How can a protein grip a helical surface on which small nonpolar side chains lie among charged ones? This site on a TetR/AcrR family transcriptional regulator from Actinomycetes mixes alanine, valine and isoleucine with glutamate and arginine. A binder, here a nanobody, must cover the hydrocarbon while leaving the charges access to water or a polar partner.

Target sequence: MTSTDTTATASTSKPAKRGRPGYDRDSLVRVCVEVFNRRGYEATSMGALAEELGISKSAIYHHVKSKEEILDAALSHSLAELEEVVASAAAQDLRAIEELEAIITESVNVLTRSLPYVTLLLRLRGNSELETAALRRRREITLRIAQLIDQAQQDGDIRSDIDARTASRLAMGMVNSIVDWFRPERAEGAAPLAQTVSGLLLGGLRKG

Starting nanobody: EVQLVESGGGLVQAGGSLRLSCVASGITLNNNVVAWYRQPPGNERDWVATIWRDVIFYADSVKGRFTVSRDNAKNTLYLQMNSLEPEDTATYYCWDKNNGIWGQGTLVTVSS

Backbone model:
């Protein structure tokens, strides 16, 4: 049960809100991830998180034991969504090029829907076992896409003059670049974005 | 050489449970798209479940009753089948999508 209101203040000071928002664990993790994305994960201490959020360190520790637990929760969230895209497409009886198109389209939807979490995933440096494990999971997605491109080449659906691994990295690069410029507040454009990305990638890959 | 060998089939009473195994050689199951299918007598093969990495999708007809798991050390995929019904009677197959390879199947018969 949370109760938060905005409180008006005197003319020469910034408005103050009456009370602070109550965080559950999921909402706390989300706002911490946004801080990590602005300041860098490595550079952000628990104290800096508390300051940014306007709460005590003990309020943060009520929900999570460490900065690493916040990172783990965020990476698990984004990786689970992306892995589900791959597995869901794989479970369908589709030609390889159709499976690839489904993965590209749904990956764009995941990025736009879960932008802060995917941004954090894409900016990992691999400085810990946790981060290294997450990077391996990312690599497996890219490898599956390369396998699909290779199969689609054998099927005669994708041009044979390009290396499948290179094409996969470029395709993922195009999809991933969305985190650098997409504005969620303009979400009514999300479906056309997925279609645009799919059209550009498949237009370049299809055997002509 | 890639091979998939299913085992664990047999006769079971309705309401009972059975666990099937699919042992792989020549591939690492964790890296591939792997699935369970079943073929009821006189019918086409029906999809049961698909696993890629740690993500599993089930056919509606088996959700909540069947569970897929994997033992990476043994390179073995399992299908735990609970609350079995006569309609579950079929030969069960393991399929590796990456290589297009089927196992030889294991027969499950569910008696009323």
């Amino acid at each position: 049960m949370t109760s938060t209101d905005t409180t008006a203040t005197a003319s020469t000071s910034k408005p103050a809100k009456r009370g602070r928002p109550g965080y559950d664990r999921d909402s706390l993790v989300r706002v911490c991830v946004e801080v990590f994305n602005r300041r860098g994960y490595e550079a952000t201490s628990m104290g800096a998180l508390a300051e940014e959020l306007g709460i005590s360190k003990s309020a943060i520790y009520h929900h999570v034991k460490s900065k690493e637990e916040i990172l783990d929760a965020a990476l698990s969230h984004s990786l689970a969504e992306l892995e589900e895209v791959v597995a869901s497409a794989a479970a369908q009886d589709l030609r390889a090029i159709e499976e690839l198109e489904a993965i590209i389209t749904e990956s764009v939807n995941v990025l736009t829907r879960s932008l802060p979490y995917v941004t954090l995933l894409l900016r990992l440096r691999g400085n810990s076992e946790l981060e290294t494990a997450a990077l391996r999971r990312r690599r497996e997605i890219t490898l599956r896409i390369a396998q699909l491109i290779d199969q689609a080449q054998q099927d005669g659906d994708i041009r044979s003059d390009i290396d499948a691994r290179t094409a996969s990295r470029l395709a993922m690069g195009m999809v991933n670049s969305i985190v650098d410029w997409f504005r969620p507040e303009r979400a009514e454009g999300a479906a056309p974005l997925a279609q645009t990305v799919s059209g550009l990638l498949l237009g370049g890959l299809r055997k002509g | 050489e890639v091979q998939l060998v299913e085992s664990g089939g047999g006769l079971v009473q309705a309401g009972g449970s059975l666990r099937l195994s699919c042992v792989a050689s020549g591939i690492t199951l964790n890296n591939n798209v792997v699935a369970w299918y079943r073929q009821p007598p006189g019918n086409e093969r029906d999809w049961v479940a698909t696993i890629w990495r740690d993500v599993i999708f089930y056919a509606d007809s088996v959700k909540g009753r069947f569970t897929v798991s994997r033992d990476n050390a043994k390179n073995t995929l399992y299908l735990q089948m609970n609350s079995l019904e006569p309609e579950d009677t079929a030969t069960y197959y393991c399929w590796d999508k990456n290589n297009g390879i089927w196992g030889q199947g294991t027969l499950v018969t569910v008696s009323s």

All structures and binding outcomes here are computed predictions, with no affinity measurements behind them. Each round makes substitutions in the parent sequence, the best nanobody so far, and is judged against it. Substituted residues belong to the binder, and the residues they touch belong to the target. Numbering is sequential along each chain and follows no antibody scheme.

## Round 1: N30E/R53L

Binder N30, in CDR1, has no steady contact, while R53, in CDR2, lies against target E140. The double substitution is a better predicted binder and becomes the parent sequence. E30 also lacks a partner, and L53 still meets E140. Leucine may suit the hydrocarbon stem of that glutamate, but either substitution could account for the gain.

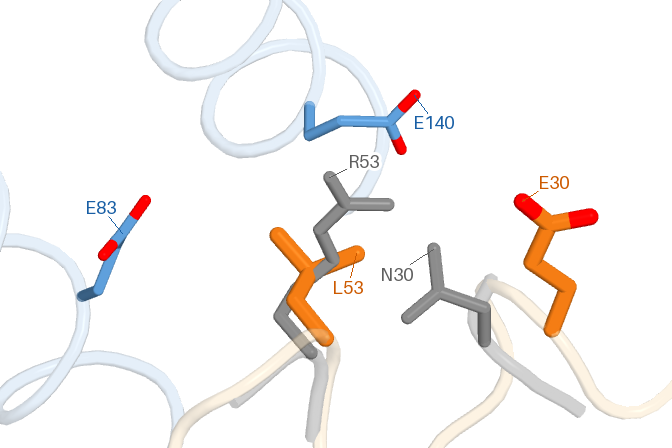
R53L and N30E are shown with target E83 and E140, with old side chains gray, new ones orange and target residues blue. These views use one predicted model apiece and draw its polar contacts as dashes; the text goes by what most predictions agree on, which may be fewer bonds.

## Round 2: V55R/N98E

Binder V55 rests on target E83 and A87, and N98, in CDR3, hydrogen-bonds to Q147. This variant is expected to be a much weaker binder. R55 exchanges A87 for A80, and E98 trades Q147 for a salt bridge with R144. Complementary charge apparently fails to make up for what the pair disturbs.

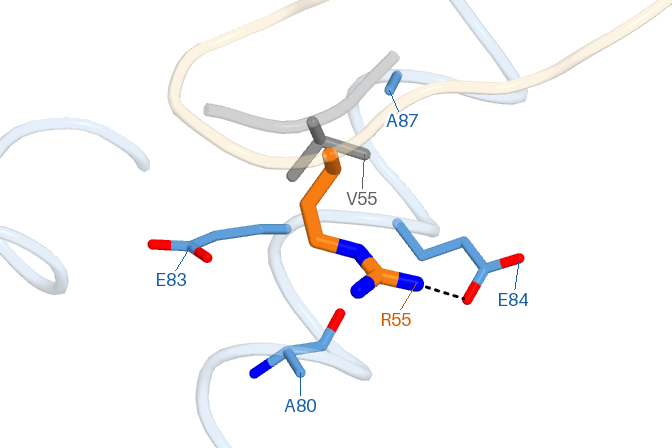
V55R is shown with target A80, E83, E84 and A87.

## Round 3: N98Y

Tyrosine replaces the asparagine that hydrogen-bonds to target Q147. The result is a far poorer predicted binder. Y98 leans on Q147 without the bond, suggesting that a bulky ring fits this polar spot badly.

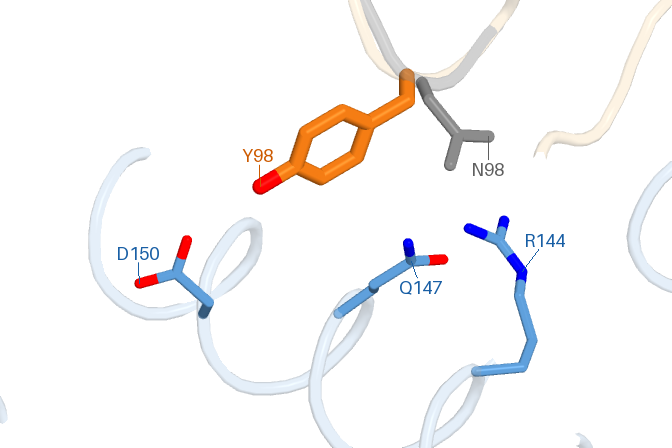
N98Y is shown with target R144, Q147 and D150.

## Round 4: V55I

The valine touching target E83 and A87 grows by one carbon. Predicted binding is essentially unchanged, and the parent sequence keeps valine. I55 holds both contacts, and binder F57 gains A91, so there seems to be room for a slightly larger branched side chain.

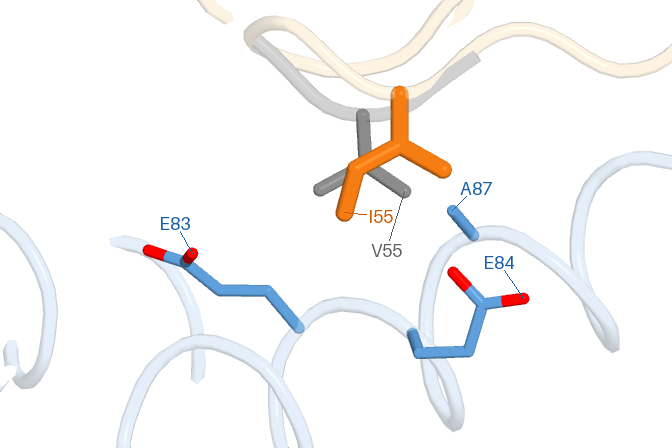
V55I is shown with target E83, E84 and A87.

## Round 5: W52E

Binder W52 spans target E83, V86, A87, E140, I141 and R144. With glutamate there, the nanobody is expected to be a far weaker binder, and it cannot be placed reliably on the target. The likely cause is the loss of a broad nonpolar face, together with a new negative charge near two target glutamates.

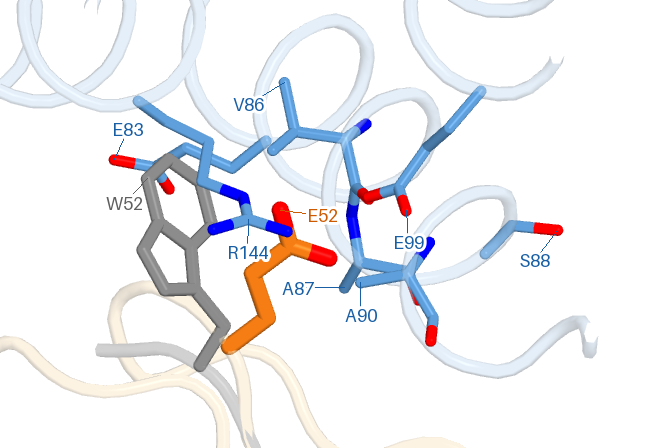
W52E, laid onto the earlier design's pose, is shown with target E83, V86, A87, S88, A90, E99 and R144.

## Round 6: V55H/N98Q

In the parent sequence, V55 touches target E83 and A87, and N98 bonds to Q147. Replacing both gives a poorer predicted binder. Yet H55 hydrogen-bonds to E83 and E84, and Q98 to R144 and Q147. The contacts do not explain the decline, although the new bonds may not repay the cost of stripping water from polar groups.

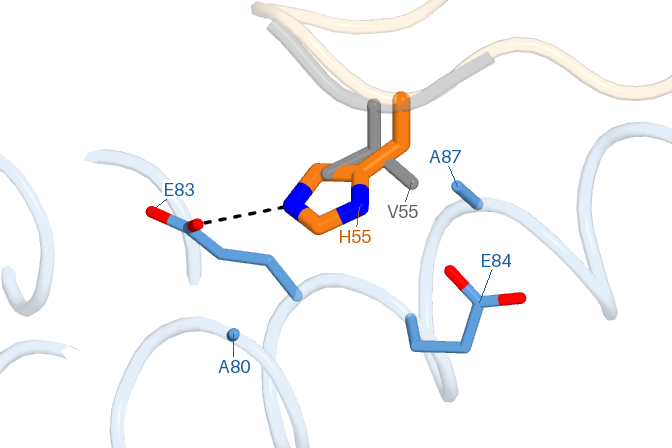
V55H is shown with target A80, E83, E84 and A87.

## Round 7: W52F

A smaller aromatic replaces the tryptophan that bridges target E83, V86 and A87 to E140, I141 and R144. The variant is a much poorer predicted binder. F52 retains only E83, V86 and I141, and neighboring contacts rearrange, with binder V55 losing A87 and F57 losing E84. In this setting, the smaller ring probably covers too little of the patch.

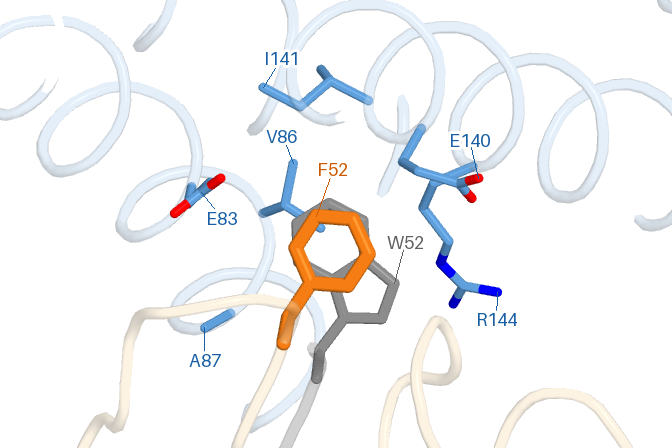
W52F is shown with target E83, V86, A87, E140, I141 and R144.

## Round 8: V55A

Alanine trims the branches from the valine lying on target E83 and A87. This design is expected to be a weaker binder. A55 reaches only E83, and binder F57 loses E84 and A87. Valine therefore seems both to fill space and to support its neighbor.

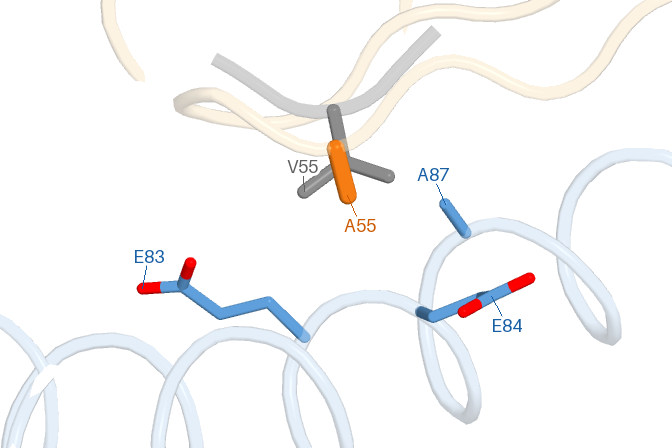
V55A is shown with target E83, E84 and A87.

## Round 9: L53M/F57G/N98Y

Binder L53 meets target E140, F57 covers E84, A87 and S88, and N98 bonds to Q147. The triple substitution is a far poorer predicted binder. The nanobody shifts on the target, M53 and G57 only graze the surface, and Y98 has no steady partner. N98Y was harmful alone and may explain much of the loss.

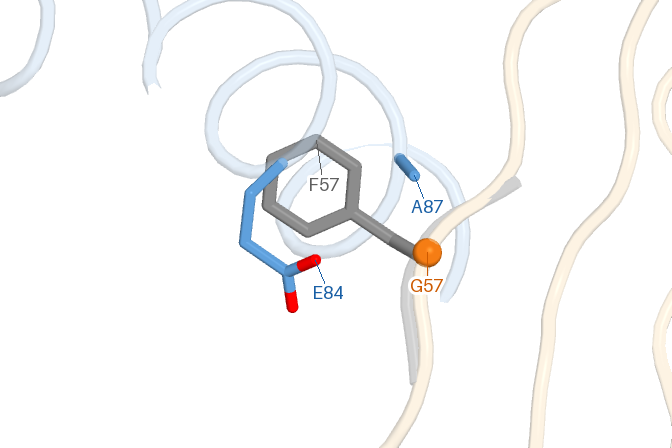
F57G is shown with target E84 and A87, with the old binder laid onto the new pose.

## Round 10: V33L/L53R/F57I

Binder V33 touches target A90 and R144, L53 touches E140, and F57 lies across E84, A87 and S88. The new combination is expected to be a much weaker binder. L33 loses R144, R53 scarcely reaches E140, and I57 loses E84. The bond from binder N98 to Q147 also disappears, suggesting a widespread misfit that cannot be assigned to one substitution.

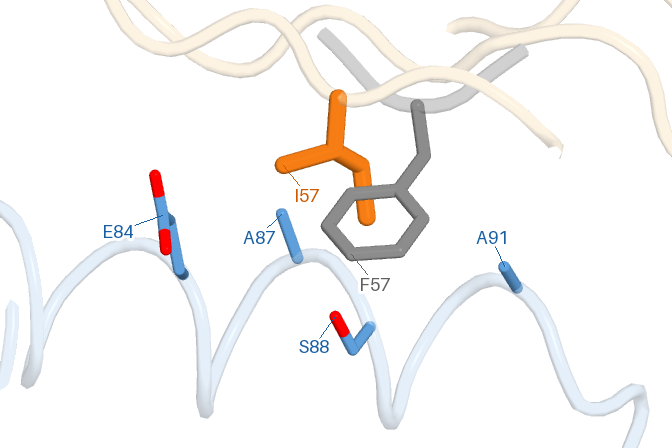
F57I is shown with target E84, A87, S88 and A91.

## Round 11: F57V/K97G

Binder F57 covers target E84, A87 and S88. K97, although near the like charge of target R144, forms a salt bridge with E99 and hydrogen-bonds to the backbone of A90 and Q92. The variant is a far poorer predicted binder, and no dependable bound arrangement emerges. Losing the lysine's polar links is a plausible cause, though K97G is not tested alone.

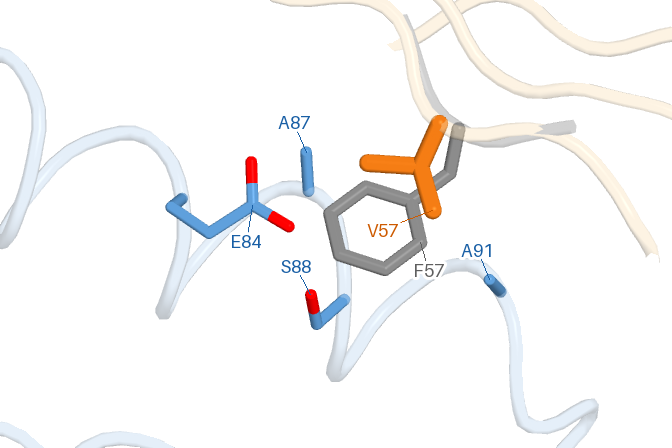
F57V is shown with target E84, A87, S88 and A91.

## Round 12: F57Y

A hydroxyl is added to the ring resting on target E84, A87 and S88. The nanobody is expected to be a weaker binder. Y57 keeps these contacts and adds a hydrogen bond to E84, so the contacts offer no clear reason for the loss.

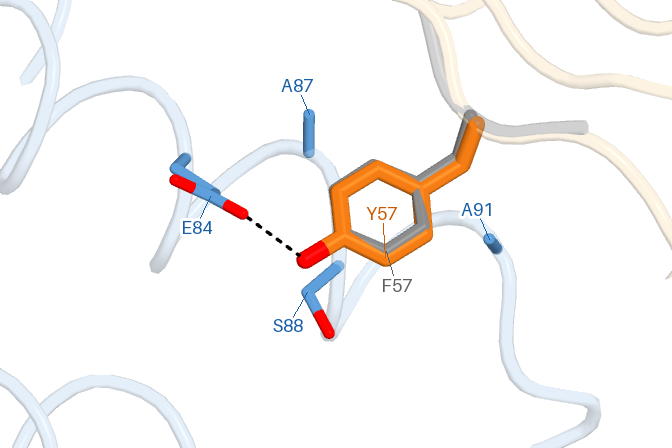
F57Y is shown with target E84, A87, S88 and A91.

## Round 13: L53I/N98S

Binder L53 lies on target E140, and N98 bonds to Q147. Predicted binding stays about level, so the parent sequence is still that of round 1. I53 keeps E140, S98 only brushes R144 and Q147, and binder N31 and F57 gain E140 and A91, respectively. The bond to Q147 appears dispensable here, which hints that tyrosine's bulk matters in round 3.

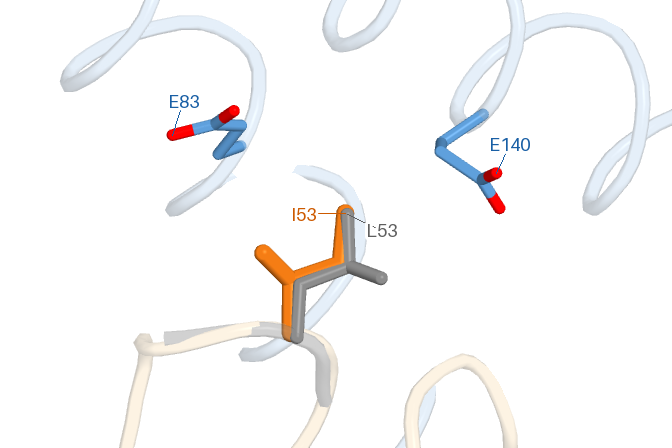
L53I is shown with target E83 and E140.

## Round 14: N31G/D54E/F57V

Binder N31 grazes target E140, D54 has no steady contact, and F57 covers E84, A87 and S88. This variant is expected to be a stronger binder, and all three substitutions enter the parent sequence. V57 sits on A87 and A91, while G31 and E54 have no steady partners. A compact hydrocarbon may suit the two alanines, but the other substitutions could help by reshaping the loops. Valine's acceptance here casts further suspicion on K97G in round 11.

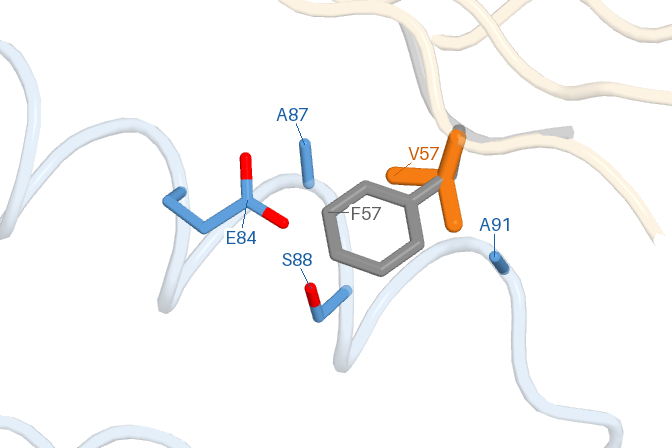
F57V is shown with target E84, A87, S88 and A91.

## Round 15: V33I

Isoleucine lengthens the side chain touching target A90 and R144. The result is a poorer predicted binder. I33 keeps both partners, but binder T50 loses A91 and V55 loses A87, while V57 and K97 gain contacts. The extra carbon may nudge the interface into a less favorable fit.

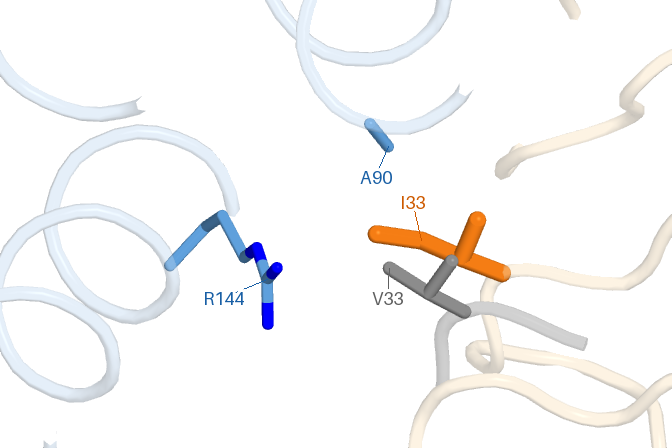
V33I is shown with target A90 and R144.

## Round 16: W52F

In the current parent sequence, W52 touches target E83, V86, E140, I141 and R144, but no longer A87. Phenylalanine now gives a better predicted binder and is carried forward. F52 contacts E83, V86 and I141 as well as A87 and E140, which it misses in round 7, and binder L53 gains E83 and R137. The two backgrounds differ only by N31G/D54E/F57V, which presumably lets the smaller ring seat more fully. A substitution's value can thus reverse when its neighbors change.

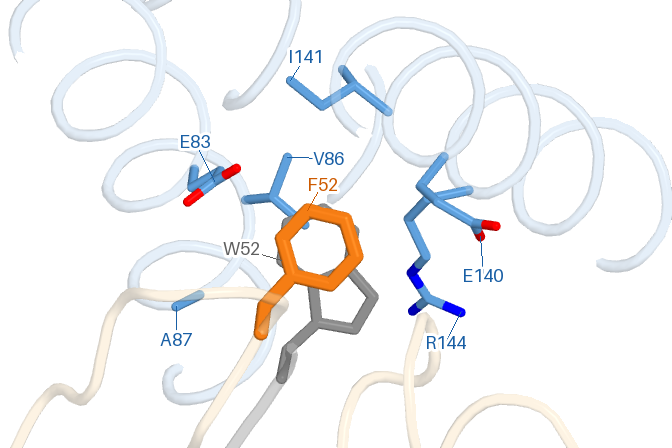
W52F is shown with target E83, V86, A87, E140, I141 and R144.

## The resulting interface

The best design overall carries N30E/N31G/W52F/R53L/D54E/F57V and is expected to be a much stronger binder than the starting nanobody. Its interface is modelled with confidence.

Final nanobody: EVQLVESGGGLVQAGGSLRLSCVASGITLEGNVVAWYRQPPGNERDWVATIFLEVIVYADSVKGRFTVSRDNAKNTLYLQMNSLEPEDTATYYCWDKNNGIWGQGTLVTVSS

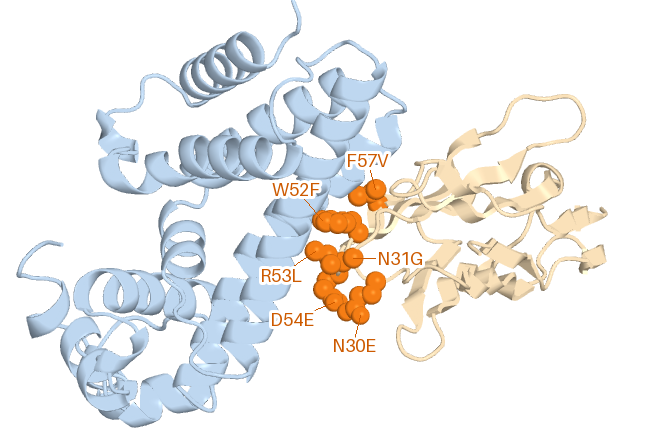
The whole final complex is shown with the target pale blue, the binder pale orange and side chains that differ from the start as orange spheres.

The predictions favor an aromatic residue at binder position 52, over target V86, A87 and I141 and the flanking glutamates. Phenylalanine is preferred alongside G31, E54 and V57, and tryptophan without that set. Compact aliphatic side chains surround the ring: L53 on target E83, R137 and E140, V55 on A80, E83 and E84, V57 on A87, and V33 on R144. Binder T50 and framework W47 cover A87 and A91, respectively.

Polar links complete the favored interface. Binder K97 pairs with target E99 and the backbone of A90, and the backbone of binder E54 bonds to E83. A small polar residue suits position 98, where asparagine bonds to target Q147.

The predictions argue against glutamate at binder position 52, alanine at 55, tyrosine at 57 or 98, enlarging V33 and, less certainly, removing K97. Extra hydrogen bonds or salt bridges are no assurance of stronger predicted binding at this site, which appears to reward close nonpolar fit more.